Covering a protein surface that mixes greasy and polar groups takes a chemical compromise: burying nonpolar side chains pays, but any polar group stripped of water needs a new partner. The site considered here, on a bacterial high-potential iron-sulfur protein, is such a surface. It is mostly loops, where leucine, methionine and proline sit among glutamines and lysines.

The target sequence: MTDETSRRNVLRAGLGMLAGALIPARALAQQKIAQKLVQYQEKPKGPQECDNCLHFVPPASCKMVDGKINPKGWCQLYAPKPKS

The starting binder, a nanobody: EVQLVESGGGLVQTGDSLRLSCAASGSLSSTAIMAWFRQAPGKQRELVARVDYRGSELYADFAKVRFTISRDTAKQTVYLQMSSLRPEDTAVYYCAVISDGVFYWGQGTQVTVSS

Co-folded model of the target and the binder:
């Protein structure tokens, strides 16, 4: 069970080949987050909406949030586009 | 590649304060957003607060009064100051960084608030 680590996708440190070897700082890169986790809504929040958001990808996608999004929607990761 | 190092969690009593820190290594875009999420046992992960590239802050309703997010751009570090902690704040708190359209998560730091 513990005589080889390459089959477990667990990094080993040193000659010990111990289970539980840690890779430094496991920042998990995720392309997108589920809509519910950022309280996505299909309605704007005041003047804020997806089609004026930094993360919007026309016609109905977002760099940050999974799934099809309404250009008039909104979520907690809203940020305006940088000016000119 | 971005790497995140979280710290500051622990066991505290109701009413206590804690400050969480998260340092990002690697290059962040000039429009990067830094955020804190939390996940209690059996619950869905939820945003606590985030700060965008202009320094604009957004808080979940439960956090607006008791928590403060801040950012040190030079150190690429985001903080969450939590005060008046309650048992319902018990959760794993995750740092998140959004840079160039990629979401990066820390491994999480446990905050446990005893009554």
């Amino acid at each position: 069970m513990t005589d080889e680590t390459s089959r477990r996708n667990v990094l080993r440190a040193g000659l010990g080949m111990l289970a539980g070897a840690l890779i430094p700082a496991r920042a998990l890169a995720q392309q997108k987050i589920a809509q519910k986790l950022v309280q996505y809504q299909e309605k704007p929040k005041g003047p804020q909406e997806c089609d004026n958001c930094l993360h919007f990808v026309p016609p109905a996608s977002c760099k940050m949030v999974d799934g099809k999004i309404n250009p008039k929607g909104w979520c907690q990761l809203y940020a305006p586009k940088p000016k000119s | 590649e971005v790497q995140l190092v979280e710290s500051g969690g622990g066991l505290v009593q109701t009413g206590d304060s804690l400050r969480l820190s998260c340092a990002a290594s690697g290059s962040l875009s000039s429009t990067a957003i830094m955020a804190w999420f939390r996940q209690a046992p059996g619950k869905q992960r939820e945003l606590v607060a985030r700060v965008d590239y202009r320094g604009s802050e957004l808080y979940a309703d439960f956090a607006k009064v008791r928590f403060t997010i801040s950012r040190d751009t030079a150190k690429q570090t985001v903080y969450l100051q939590m005060s008046s902690l309650r048992p319902e704040d018990t959760a794993v708190y995750y740092c998140a960084v959004i840079s160039d359209g990629v979401f990066y998560w820390g491994q999480g730091t446990q905050v446990t608030v005893s009554s």

Residues are numbered sequentially along each chain, not by an antibody scheme. All structures and all changes in binding described here are computed, and none has been checked by experiment.

## Variant 1: Arg54Leu/Val102His

In the starting binder, Arg54 of CDR2 rests against target Pro80, while Val102 of CDR3 only grazes target Ala29 and Gln30. With both replaced, the modelled interaction gets stronger, and this becomes the best design so far. Leu54 keeps the Pro80 contact, and His102 brushes target Met64. Leucine may suit the nonpolar proline ring, but neither substitution can be credited separately.

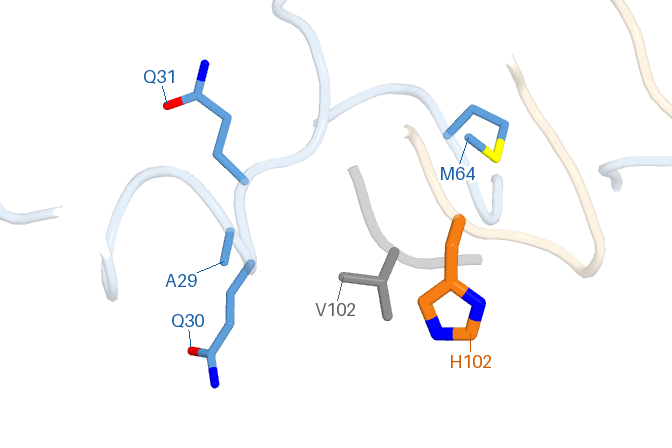
Val102His near target Ala29, Gln30, Gln31 and Met64, with the old side chain in gray, the new one in orange and target residues in blue. Dashes in these pictures mark polar contacts in a single prediction; the description keeps to bonds found in a majority of the models.

## Variant 2: Leu54Ser

The binder's new Leu54, lying against target Pro80, is shortened to serine. This variant is predicted to bind more weakly, so leucine stays. Ser54 has no lasting contact with the target, although binder Tyr53 gains one with target Pro82. Serine is probably too short to cover the proline ring.

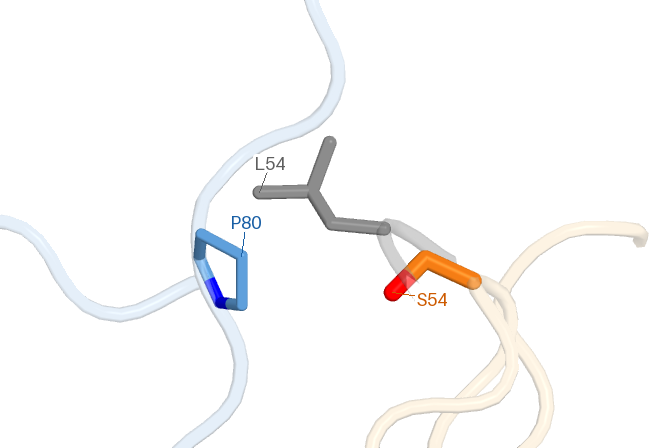
Leu54Ser beside target Pro80.

## Variant 3: Phe103Trp

Phe103 in the binder's CDR3 sits against a nonpolar patch formed by target Ile33, Met64 and Leu77. Tryptophan here is predicted to be advantageous and is carried forward. Trp103 keeps those partners and adds a hydrogen bond to the backbone of Met64. The likely reason for the gain is that indole offers both a broad nonpolar face and an NH that can donate to a backbone carbonyl.

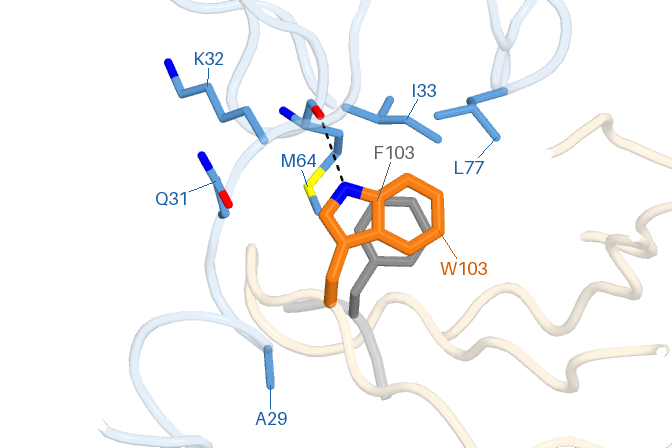
Phe103Trp among target Ala29, Gln31, Lys32, Ile33, Met64 and Leu77.

## Variant 4: Asp52Glu/Leu54Phe

Both substitutions enlarge CDR2 side chains: Asp52 lightly touches target Ala79 and Pro80, and Leu54 leans on Pro80. The pair is predicted to be severely damaging and is dropped. No reliable bound arrangement emerges, so there are no new contacts to interpret. Crowding near Pro80 is possible, but either substitution could be responsible.

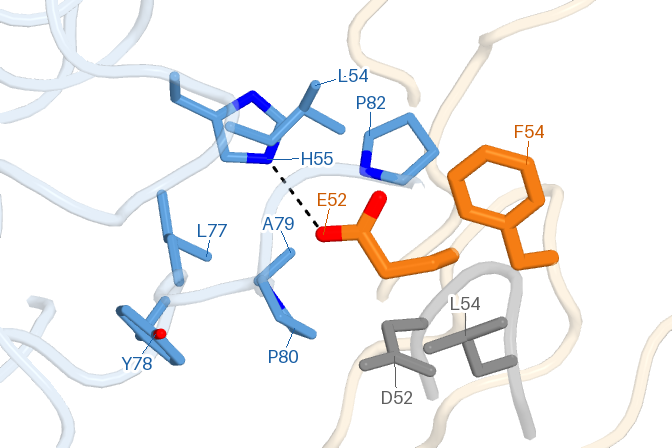
Asp52Glu/Leu54Phe with target Leu54, His55, Leu77, Tyr78, Ala79, Pro80 and Pro82.

## Variant 5: Tyr53Trp

Tyr53 of CDR2 lies against target Leu54 and Pro82 and forms hydrogen bonds to the backbone of target Pro80 and Lys81. With tryptophan in its place, the modelled interaction gets much weaker, and tyrosine is retained. Trp53 touches target Leu54, Ala79 and Pro80, but the hydrogen bonds and the Pro82 contact are gone. The binder's own Leu54 also loses hold of Pro80. The bigger ring apparently cannot reproduce the way tyrosine presents its hydroxyl to the backbone.

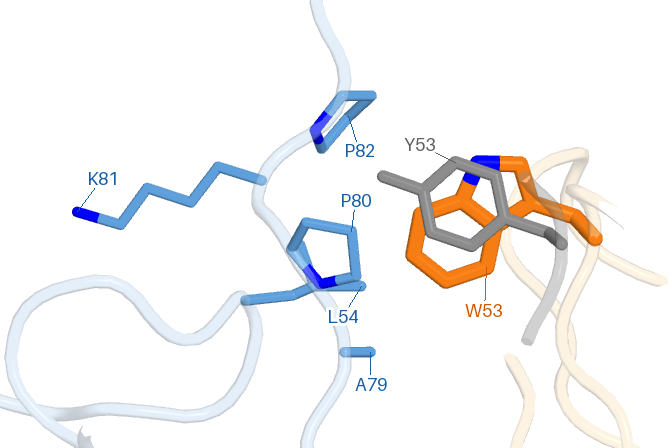
Tyr53Trp with target Leu54, Ala79, Pro80, Lys81 and Pro82.

## Variant 6: Ile98Phe

In the best design so far, Ile98 of CDR3 contacts target Met64 and Leu77. The phenylalanine variant is predicted to bind more weakly and is set aside. Phe98 keeps Met64 but trades Leu77 for target His55 and Lys63. Elsewhere, binder Ile33 reaches Met64 and binder Tyr53 reaches target Ala79. These additions do not compensate, perhaps because the flat ring fits the Met64 and Leu77 surface less well than a branched chain does.

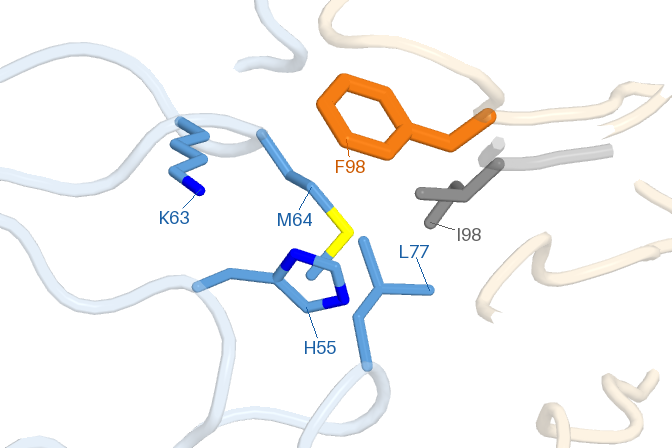
Ile98Phe with target His55, Lys63, Met64 and Leu77.

## Variant 7: Leu58Asn

Leu58 of CDR2 covers target Trp74 and Gln76. Asparagine, similar in size but polar, is predicted to be highly damaging and is not kept. Asn58 still lies against Gln76 and forms hydrogen bonds to both its side chain and its backbone. However, the Trp74 contact disappears, as does the bond from binder Tyr53 to the target's Lys81 backbone. New hydrogen bonds often just replace bonds to water, and here they probably cannot repay the lost nonpolar burial.

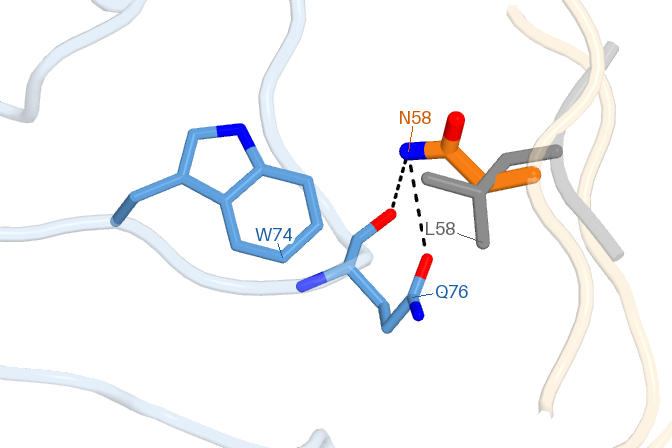
Leu58Asn beside target Trp74 and Gln76.

## Variant 8: Tyr53Arg

Arginine takes the place of binder Tyr53, the ring that touches target Leu54 and Pro82 and bonds to the Pro80 and Lys81 backbone. Predicted binding is far weaker, so Tyr53 remains. The model finds no convincing way to dock this variant. Arginine can donate hydrogen bonds, but a flexible, charged chain is presumably a poor stand-in for a rigid ring among leucine and proline.

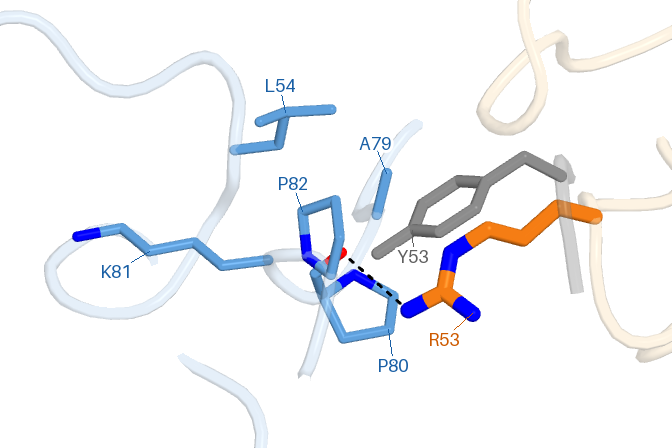
Tyr53Arg with target Leu54, Ala79, Pro80, Lys81 and Pro82.

## Variant 9: Trp103Tyr

Binder Trp103 spans target Ile33, Met64 and Leu77 and bonds to the Met64 backbone. On changing it to tyrosine, the modelled interaction gets much weaker, and tryptophan stays. Tyr103 keeps Ile33 and Met64, adds target Gln30 and Gln31, and bonds to the backbone of Gln31 instead of Met64. Both it and binder Ile98 lose Leu77, while Ile98 picks up target His55 and binder Tyr53 picks up target Pro80. The hydroxyl may draw the ring toward the glutamines, pulling CDR3 off part of the nonpolar patch.

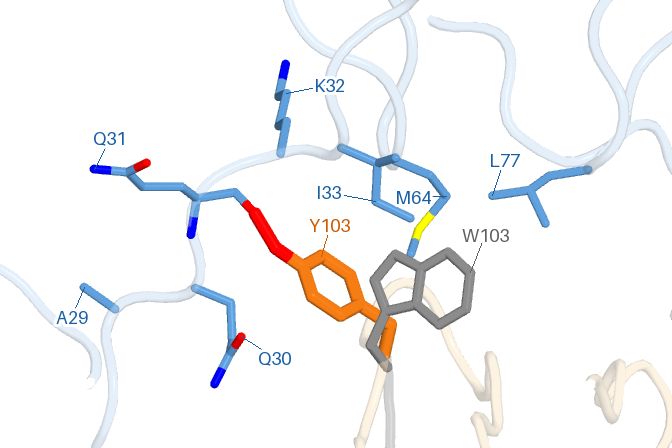
Trp103Tyr among target Ala29, Gln30, Gln31, Lys32, Ile33, Met64 and Leu77.

## Variant 10: Ile33Met

The binder's Ile33, in CDR1, only skims target His55, Leu77 and Ala79. With methionine here, the nanobody is predicted to bind more tightly, making this the best design so far. Met33 settles against Leu77, and binder Tyr53 gains contact with target Pro80. Methionine's longer, unbranched chain likely closes a gap that isoleucine leaves open.

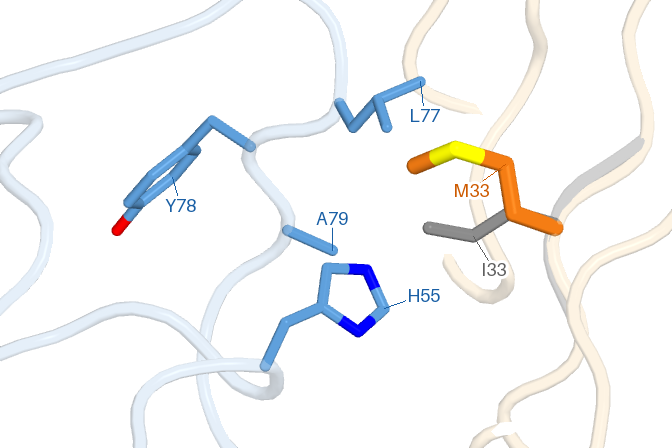
Ile33Met with target His55, Leu77, Tyr78 and Ala79.

## Variant 11: Met33Asn/Asp52Trp

Binder Met33 rests on target Leu77, and binder Asp52 sits at the fringe of target Tyr78, Ala79 and Pro80. Replacing both is predicted to be very damaging, and neither substitution is adopted. The complex cannot be modelled with confidence. Asparagine may give up nonpolar contact with Leu77 and tryptophan may be too bulky, but their effects cannot be separated.

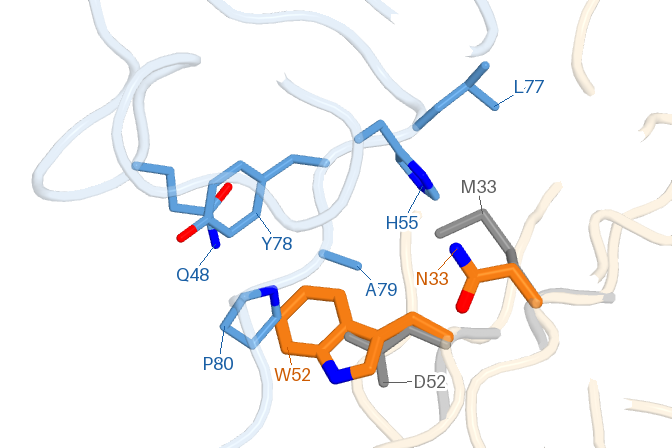
Met33Asn/Asp52Trp laid onto the earlier design's pose, with target Gln48, His55, Leu77, Tyr78, Ala79 and Pro80.

## Variant 12: Asp52Phe/Tyr53Leu

Binder Asp52 makes only glancing contact with the target. Its neighbor Tyr53 now lies against target Leu54, Pro80 and Pro82 and bonds to the Pro80 and Lys81 backbone. The double variant is predicted to bind far more weakly and is discarded. It has no dependable docked position. Leucine's side chain cannot form hydrogen bonds, which could explain the result, though Phe52 may also contribute.

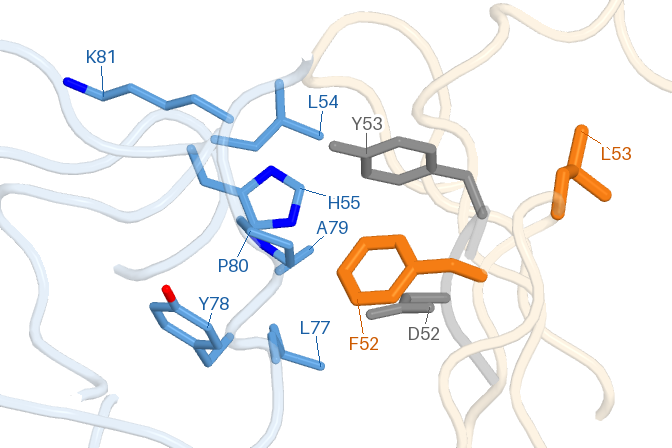
Asp52Phe/Tyr53Leu laid onto the earlier design's pose, with target Leu54, His55, Leu77, Tyr78, Ala79, Pro80 and Lys81.

## Variant 13: Arg50Tyr

Arg50 of CDR2 forms hydrogen bonds to the backbone of target Gln76 and Tyr78. Tyrosine is predicted to be severely damaging, so arginine is kept. Again no trustworthy complex results. Arginine's guanidinium group can bridge neighboring backbone carbonyls, which a lone hydroxyl on a stiff ring probably cannot do here.

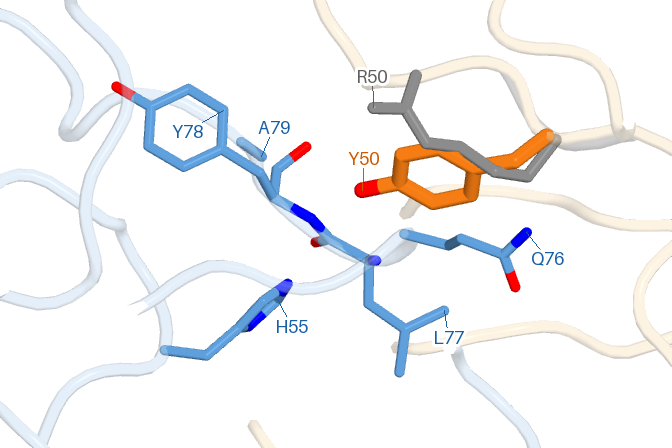
Arg50Tyr laid onto the earlier design's pose, with target His55, Gln76, Leu77, Tyr78 and Ala79.

## Variant 14: Ile98Val

Binder Ile98, touching target Met64 and Leu77, is trimmed by one carbon. The modelled interaction gets weaker, and isoleucine stays. Val98 reaches Met64 but not Leu77. Since the larger phenylalanine also loses Leu77, this position seems to need a particular length and shape.

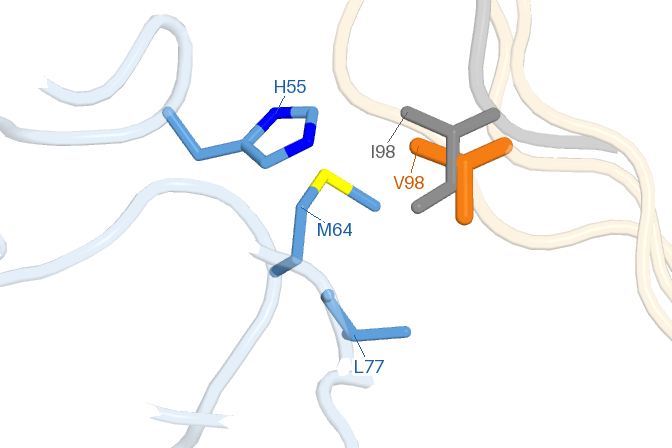
Ile98Val with target His55, Met64 and Leu77.

## Variant 15: Leu54His

Histidine replaces binder Leu54, whose partner is target Pro80. The substitution is predicted to be tolerated, with essentially no change in binding, and the best design so far keeps leucine. His54 also rests on Pro80. Taken with the serine result, this suggests that reaching the proline matters more than being strictly nonpolar.

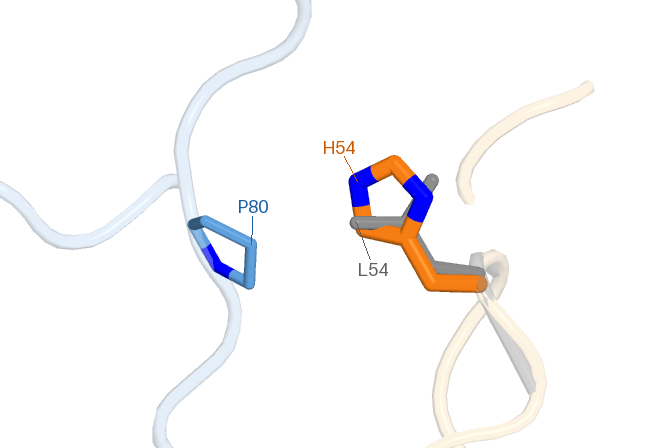
Leu54His beside target Pro80.

## Variant 16: Met33Trp/Trp103Phe

Binder Met33 and Trp103 both contact target Leu77, and Trp103 also covers target Ile33 and Met64 and bonds to the Met64 backbone. This variant is predicted to bind much more weakly and is not carried forward. No credible binding geometry is found. Phenylalanine lacks the indole NH, yet earlier designs dock with Phe103, so crowding by Trp33 is a plausible, though unisolated, cause.

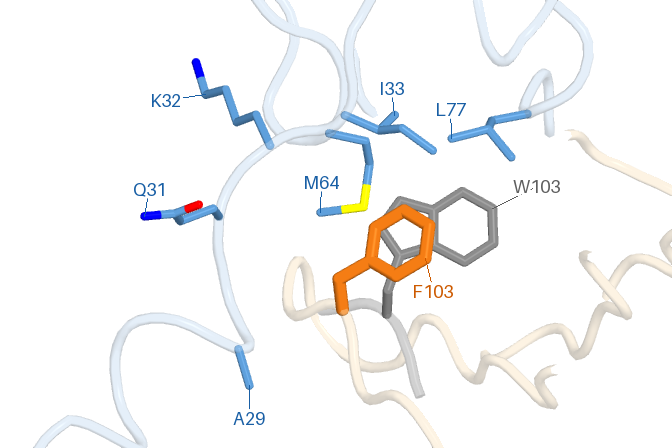
The Trp103Phe substitution among target Ala29, Gln31, Lys32, Ile33, Met64 and Leu77.

## The final design

The best design overall is variant 10, which carries Ile33Met/Arg54Leu/Val102His/Phe103Trp. It is predicted to bind far more tightly than the starting nanobody, with a confidently modelled interface in which binder His102 now rests against target Gln30.

Its sequence: EVQLVESGGGLVQTGDSLRLSCAASGSLSSTAMMAWFRQAPGKQRELVARVDYLGSELYADFAKVRFTISRDTAKQTVYLQMSSLRPEDTAVYYCAVISDGHWYWGQGTQVTVSS

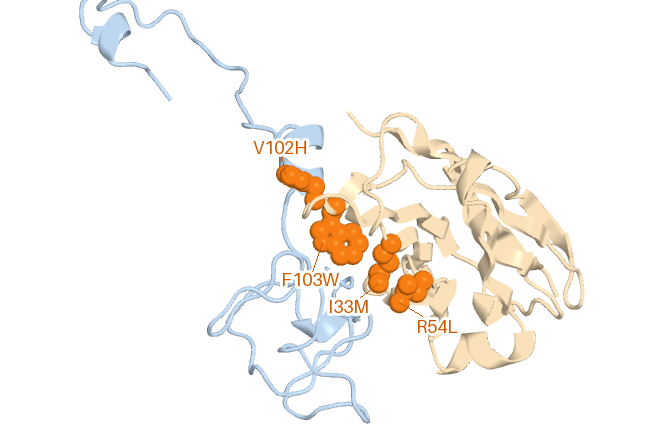
The whole final complex, with the target in pale blue, the binder in pale orange and the side chains that differ from the start as orange spheres.

## What this target wants from a binder

The predictions favor well-fitted nonpolar cover over target Ile33, Met64 and Leu77. On the binder, that means tryptophan at 103, which also bonds to the Met64 backbone, isoleucine at 98 and methionine at 33. Along the target's Gln76 to Pro82 stretch, they favor backbone hydrogen bonds from binder Arg50 and Tyr53. Binder position 58 does better with leucine against target Trp74, and position 54 with a side chain that reaches target Pro80, such as leucine or histidine. Binder Thr31 and the framework residues Phe37, Gln44, Leu47 and Trp105 also contact the target, but their preferences are untested.

The predictions argue against replacing binder Arg50 or Tyr53, shortening 54 to serine, swapping Ile98 for a smaller or an aromatic side chain, and trading nonpolar contact for new hydrogen bonds, as Asn58 and Tyr103 do. Enlarging binder Asp52 also calls for caution: every variant that does so is predicted to bind far more weakly, although each carries a second substitution.